# Mutations in a minibinder against a DUF2118 domain-containing protein

The target is a DUF2118 domain-containing protein from a Desulfurococcaceae archaeon.

Target sequence: MLRKRGVAGYLSSTSRVYEVYVEDVASTKYICLHNQKLVHVKEPLSACEKLYGEIPYERVVEFIDLENAVPRKDILVLDEDPSLLEFPGFLIEKNTQLCLQEVRGRFIYFLVSEGSQVKRGDIIAYHVTGKFEVRNVKSRCEGQVALIVDMPWETPRKSLVVVTSECRRVTVEKSA

Starting binder sequence: MSPDEEEEEIEVLAMIAEKVERLYESGNKEAARKLARNVIRQIRRDFPDSDSEDIKNILRFLERFI

Folding the sequences together gives this model.
């Protein structure tokens, strides 16, 4: 979800909110793997075979080795739509080979999202140059889009697109 | 932003709105919807209280696709 100073983005928000959880990270909200089920929990439980802590989405890059294009820890990406009974998402296991693509521009307009399937050469975004020219961004990657990480503090603005063919669909139970 | 840059930005947004329509008409409706939502979100973030009739028209046009 886009964060703004109480601006219109929240007033019109029908967009999905993707939340990111990382293996063995301290947080205030967790996903617990227990008896082959993933469940929201409020605090670490000893019965959890694996524990994933929620982080701000944009901080997920701290857990990706950008040089080798692999995650350093398991990463869960969840669509936490409150209207759903269960939360669908993806598990990206540590050391999974990723395809990383940077996109830069004055503005970047994606036509794909987390969960989209892409092939090399597919148009995934339009970006705007400093001279206000609109250019196609074609995917260098093939697979599923797992993350789109905005870095608006960069000049020009940058987004990191993370694609992999090796993530797994998961479902997280809503109960605490 | 200078007045010339604002006008250039509006022209760019109109070009992107046309791309949304082309995607929709070519059968790429999910891509059109995603692009429209993305553009609308960014317009509202970047032009939160715009008086521009062009911006209002672009928003109304894009909202038809979501």
């Amino acid at each position: 979800m886009l964060r703004k100073r109480g601006v219109a983005g929240y007033l019109s928000s029908t967009s999905r909110v993707y939340e990111v959880y990382v293996e063995d990270v301290a947080s205030t909200k967790y996903i617990c793997l227990h008896n082959q089920k993933l469940v929201h929990v409020k605090e670490p439980l000893s019965a959890c075979e694996k524990l994933y802590g929620e982080i701000p989405y944009e901080r997920v890059v701290e857990f990706i080795d950008l040089e080798n294009a692999v995650p350093r820890k398991d990463i869960l990406v969840l669509d936490e739509d409150p209207s759903l009974l269960e939360f669908p998402g993806f598990l990206i296991e540590k050391n999974t080979q990723l395809c990383l693509q940077e996109v830069r521009g004055r503005f970047i307009y994606f036509l794909v999202s987390e969960g989209s399937q892409v092939k090399r050469g597919d148009i995934i975004a339009y970006h705007v140059t400093g001279k206000f020219e609109v250019r196609n961004v074609k995917s260098r990657c093939e697979g599923q889009v797992a993350l789109i990480v905005d870095m608006p503090w960069e000049t020009p603005r940058k987004s990191l697109v993370v694609v992999t063919s090796e993530c797994r669909r998961v479902t997280v139970e809503k109960s605490a | 932003m200078s007045p010339d840059e604002e006008e250039e930005e509006i022209e760019v947004l109109a070009m992107i709105a046309e791309k949304v329509e082309r995607l929709y008409e070519s059968g790429n409706k999910e891509a059109a919807r995603k692009l429209a939502r993305n553009v609308i979100r960014q317009i509202r973030r970047d032009f939160p209280d715009s008086d521009s009739e062009d911006i209002k028209n672009i928003l109304r046009f894009l909202e038809r696709f979501i």

All structures and binding effects here are predicted by computation rather than measured in a laboratory.

## A31L

Problem. What happens when binder A31, in helix 2, becomes leucine?

Solution. The mutant scores far below the starting design, which remains the incumbent, or best design so far. A31 rests against target L111, whereas with leucine the binder cannot be placed reliably. The larger side chain may lack room.

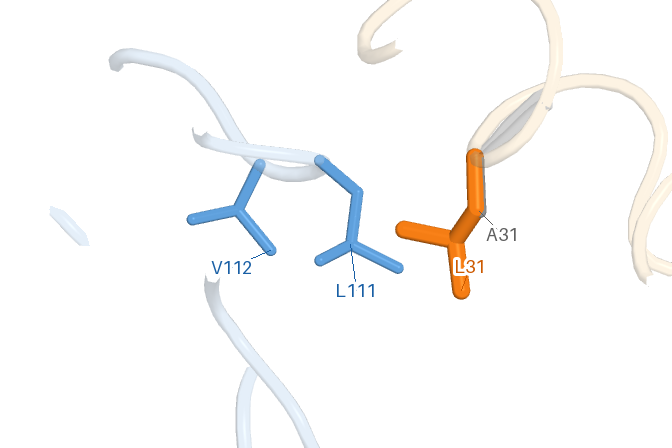
A31L laid onto the incumbent's pose, with the old side chain gray, the new one orange, and target L111 and V112 blue. Each close-up shows one of several predicted models, with close polar atoms joined by dashes; some don't hold up in repeat predictions, and the text doesn't count them.

## N38Q

Problem. N38Q lengthens an amide side chain in binder helix 2. How does it fare?

Solution. Its predicted effect is strongly negative. N38 lies against target Y109, and the mutant has no dependable binding arrangement. Since glutamine keeps the amide, the extra length is a likely cause.

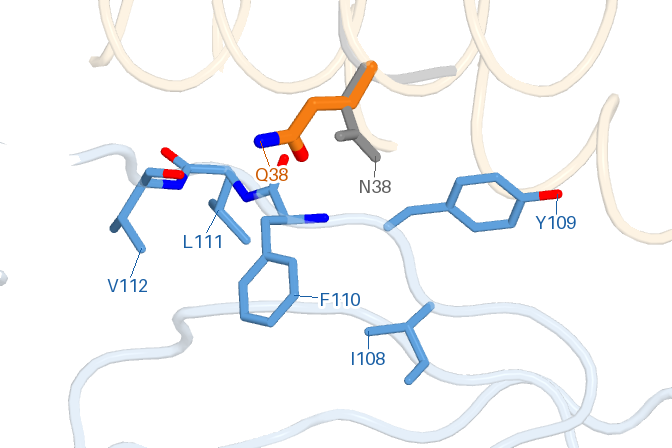
N38Q laid onto the incumbent's pose, beside target residues I108 through V112.

## K19M

Problem. K19M removes a positive charge from binder helix 1. What follows?

Solution. The mutant scores far below the incumbent. K19 contacts target Y126, but with methionine the binder's placement becomes uncertain. Both side chains are long and flexible, so lysine's charged tip may matter, perhaps through attraction to the aromatic ring.

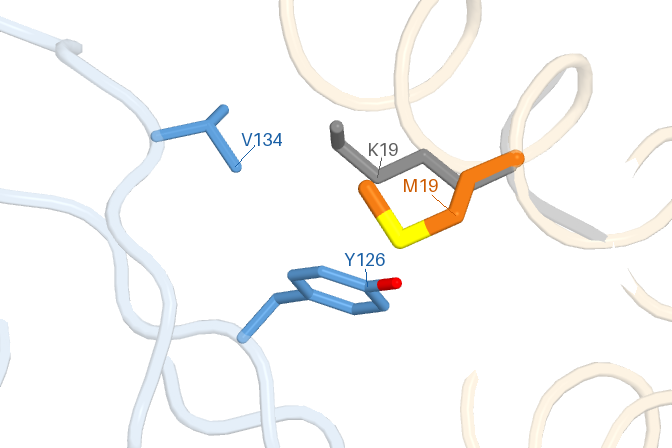
K19M laid onto the incumbent's pose, with target Y126 and V134.

## N38I

Problem. How does hydrophobic isoleucine compare with the binder's N38?

Solution. The predicted effect is large and negative. Where asparagine meets target Y109 in a defined complex, isoleucine yields no trustworthy arrangement. Together with N38Q, this suggests that the site needs both short reach and polarity.

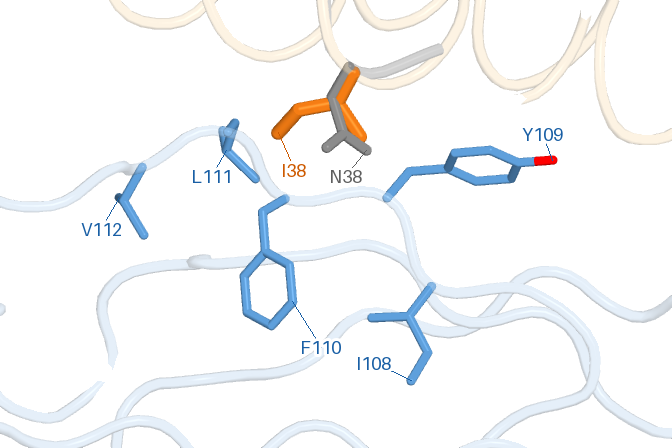
N38I laid onto the incumbent's pose, near target residues I108 through V112.

## D49Y

Problem. D49Y puts an aromatic ring in a binder loop. What is the effect?

Solution. The predicted effect is about neutral, and the incumbent stays. Neither aspartate nor tyrosine makes lasting contact with the target, so the ring apparently has nothing there to bury itself against.

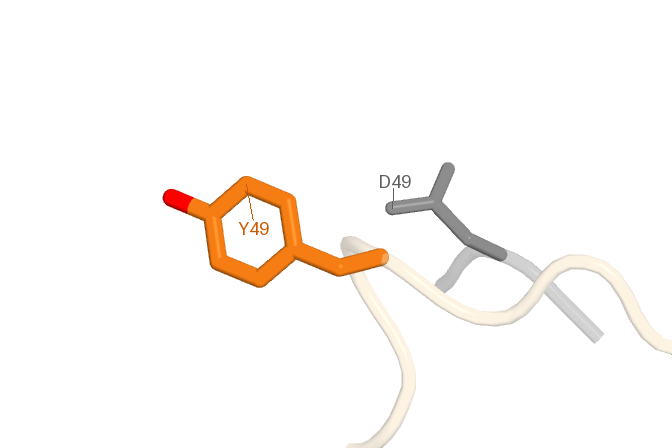
D49Y, with no target residue near enough to be drawn.

## R37E

Problem. R37E reverses a charge in binder helix 2. Where does the mutant score?

Solution. It scores about level with the incumbent and is not kept. R37 only grazes target T14, and glutamate has no consistent partner. That marginal contact seems to contribute little.

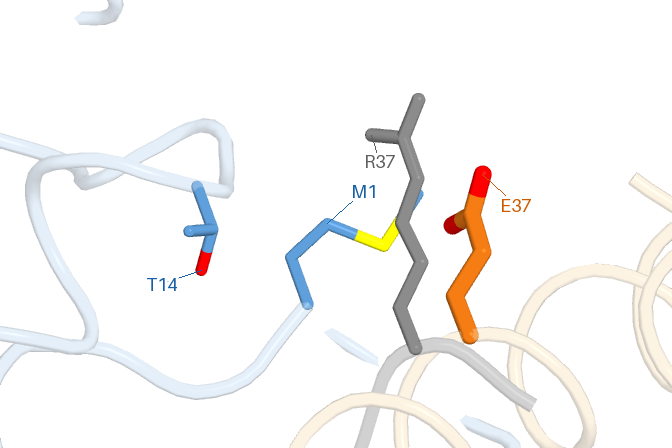
R37E with target M1 and T14.

## E25D

Problem. What comes of shortening an acidic side chain in binder helix 1 with E25D?

Solution. The prediction is essentially unchanged, so E25 stays. Neither residue engages the target steadily, and the charge is preserved, which probably explains the tie.

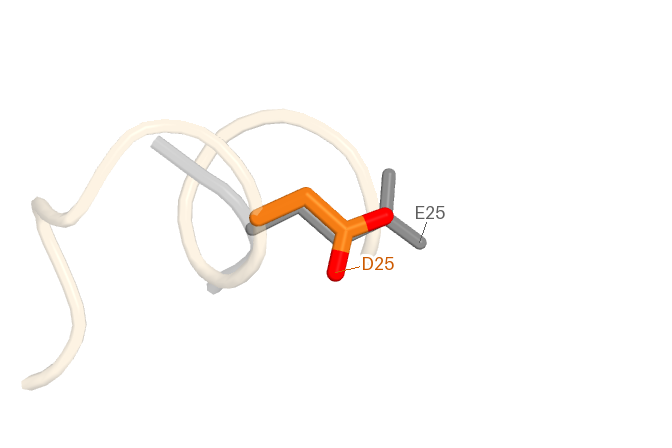
E25D, with no target residue in drawing range.

## A14K

Problem. A14K adds a long, positive side chain to binder helix 1. How does it compare?

Solution. Mutant and incumbent score about alike, and alanine is retained. Position 14 has no persistent target contact in either form, so the added bulk and charge presumably stay clear of the interface.

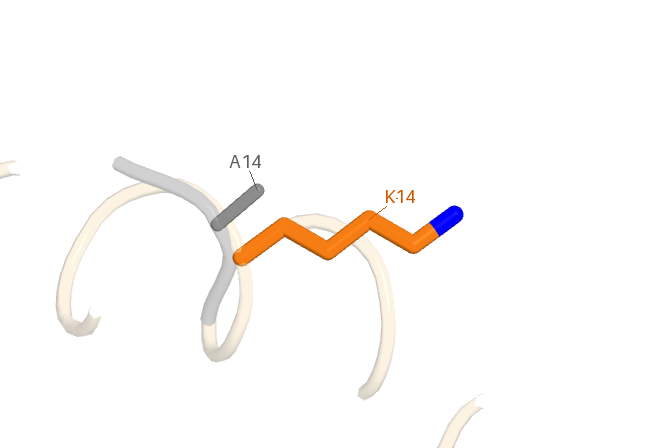
A14K, with no target residue close enough to show.

## R45E

Problem. What does swapping arginine for glutamate do at position 45 of binder helix 2?

Solution. The predicted effect is roughly neutral, leaving the incumbent in place. Binder R45 sits near target R157, another positive charge. Glutamate removes that pairing but finds no stable contact of its own. Relieving the repulsion is apparently not enough in itself.

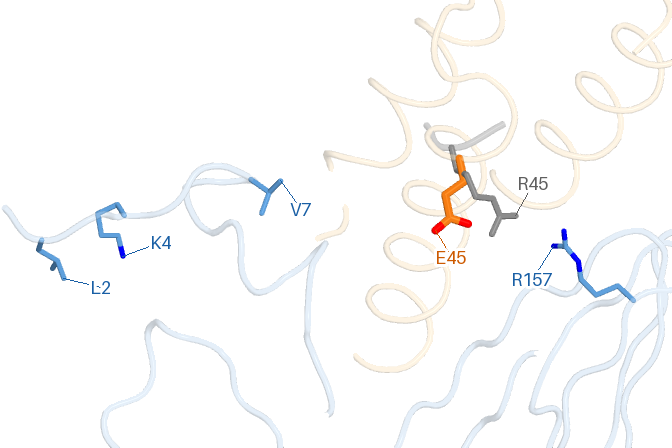
R45E with target L2, K4, V7 and R157.

## R45M

Problem. What if binder R45 becomes uncharged methionine?

Solution. The mutant scores above the incumbent and replaces it. The like-charge pairing with target R157 disappears, and although M45 holds no steady target contact, neighboring binder D46 now settles against target F107.

R45E also removes the positive charge, so that cannot be the whole explanation. Perhaps methionine lets D46 settle while an adjacent acid disturbs it, but the contacts do not establish this.

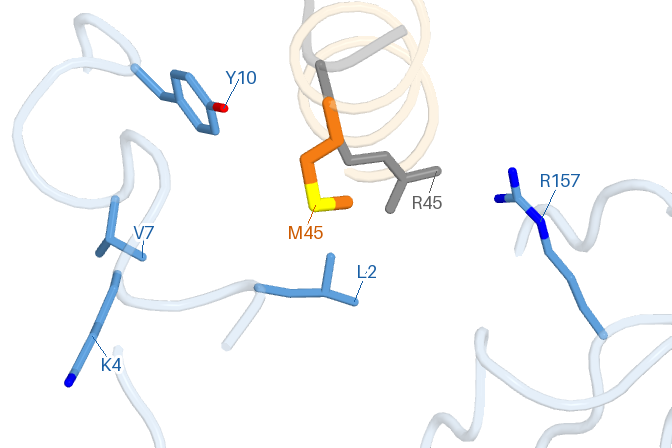
R45M with target L2, K4, V7, Y10 and R157.

## A31L with R45M in place

Problem. How does A31L fare in the binder that now carries R45M?

Solution. Again the predicted effect is strongly negative. A31 only brushes target L111 in this incumbent, yet leucine still leaves the complex without a reliable arrangement. A light contact need not mean there is space to fill.

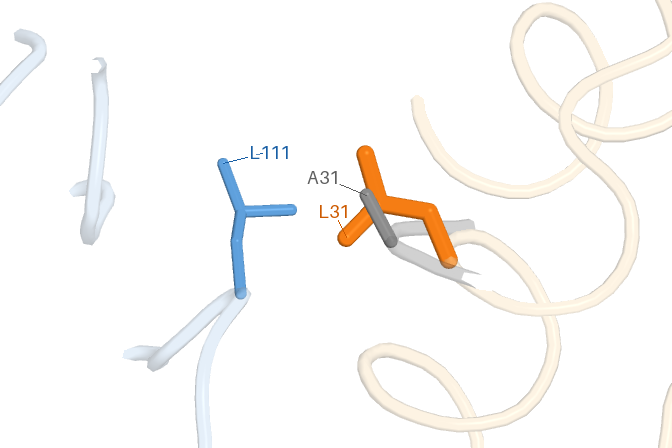
A31L with target L111.

## L23R

Problem. L23R trades a hydrophobic side chain in binder helix 1 for a charged one. What results?

Solution. The mutant scores below the incumbent. L23 makes only glancing contact with target L111, while arginine lies against it and hydrogen-bonds to target Y126. These added contacts do not explain the decline. One possibility is that partly burying a charge costs more than they return.

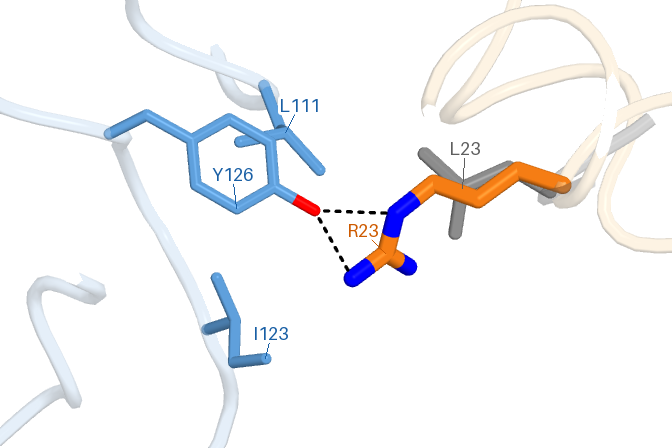
L23R with target L111, I123 and Y126.

## L13M

Problem. L13M exchanges one hydrophobic residue for another in binder helix 1. What is predicted?

Solution. The predicted effect is negative and large, so leucine stays. L13 presses against target Y109, which methionine hardly reaches. Binder E9 also loses its hydrogen bond to target Y109 and its contact with target F132, and binder D46 parts from target F107. Leucine's branched shape may seat this whole region.

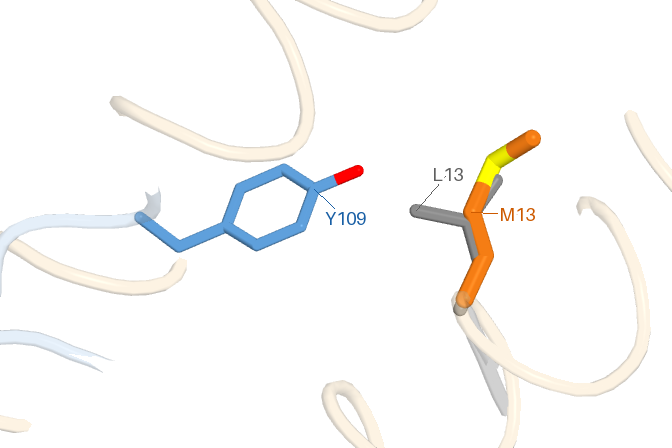
L13M with target Y109.

## A31I

Problem. How does the binder respond to isoleucine, which branches close to the backbone, in place of A31?

Solution. This mutant scores far below the incumbent. Alanine skims target L111, while isoleucine skims target L111, I123 and Y126, and the binder shifts position.

Binder E8 gains a salt bridge to target R106, and binder V12 and M15 gain contacts with target F107 and F132, respectively. However, binder E5 loses its salt bridge to target R106 and its contact with target F132, and binder E9 loses its hydrogen bond to target Y109. Taken with both A31L results, this suggests that bulk here prevents the helices from seating well.

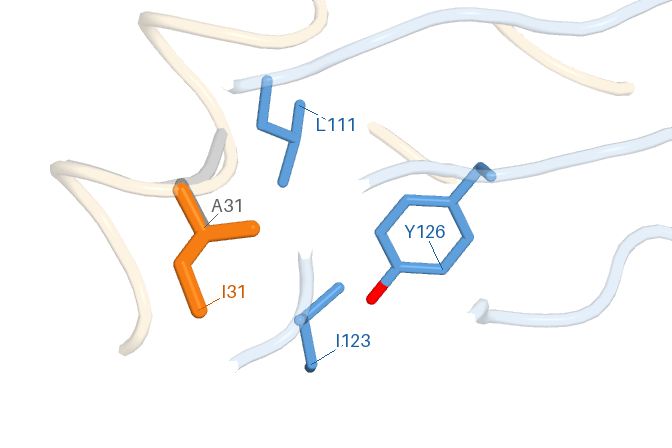
A31I with the old binder laid onto the new pose, showing target L111, I123 and Y126.

## E9M

Problem. E9M replaces an acid in binder helix 1 with methionine. How does it score?

Solution. The predicted effect is positive, and the mutant becomes the incumbent. E9 lies against target F107 and F132 and hydrogen-bonds to target Y109. Methionine gives up that bond but keeps both phenylalanine contacts, while binder N38 gains a contact with target F110. A flexible, nonpolar side chain probably suits these aromatic rings better than a carboxylate does.

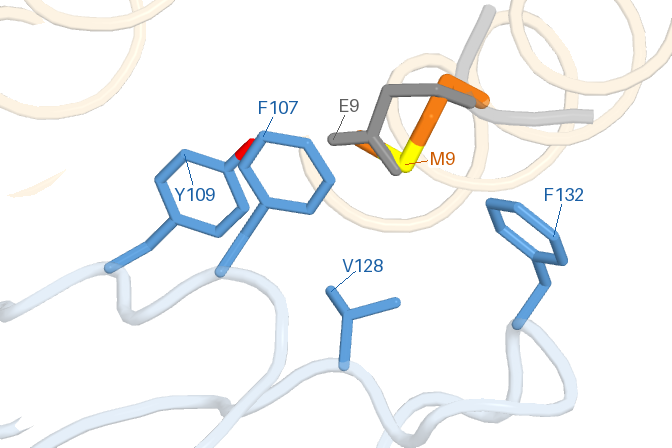
E9M with target F107, Y109, V128 and F132.

## E9M+R45M

The best design carries E9M+R45M. It scores far above the start, and its interface is predicted with confidence.

Final binder sequence: MSPDEEEEMIEVLAMIAEKVERLYESGNKEAARKLARNVIRQIRMDFPDSDSEDIKNILRFLERFI

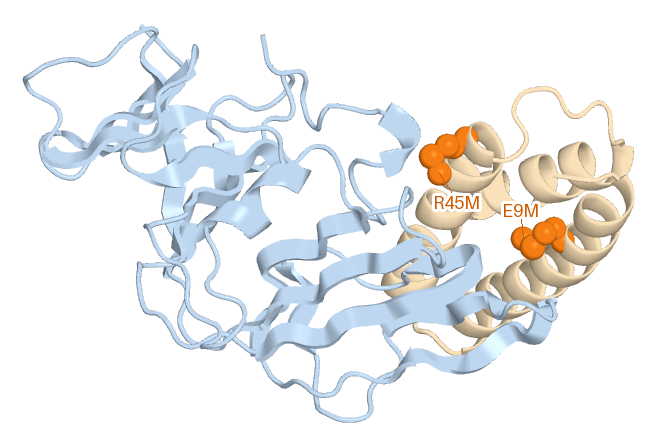
The whole final complex, with the target pale blue, the binder pale orange and the E9M+R45M side chains as orange spheres.

## What this target wants from a binder

The predictions favor hydrophobic side chains on binder helix 1, laid across the target's aromatic-rich strands. Binder M9 meets target F107 and F132, binder V12 meets target V128, F132 and V134, and binder L13 and I16 meet target Y109. Leucine is favored over methionine at binder position 13, as is lysine at 19, beside target Y126.

On helix 2, the favored surface mixes nonpolar and polar residues. Binder L35 and V39 cover target Y109, while binder K34 hydrogen-bonds to target S113 and S116. The short amide of binder N38 bonds to the backbone of target S13 and F110, and binder Q42 to that of target I108. Binder E5 and D46 form salt bridges with target R106 and R157, respectively, and neutral methionine at binder position 45 is preferred to arginine or glutamate.

The predictions disfavor bulk at binder position 31, a longer or hydrophobic residue at 38, and arginine at 23. They are largely indifferent to the mutations tried at 14, 25, 37 and 49, which have little or no contact with the target.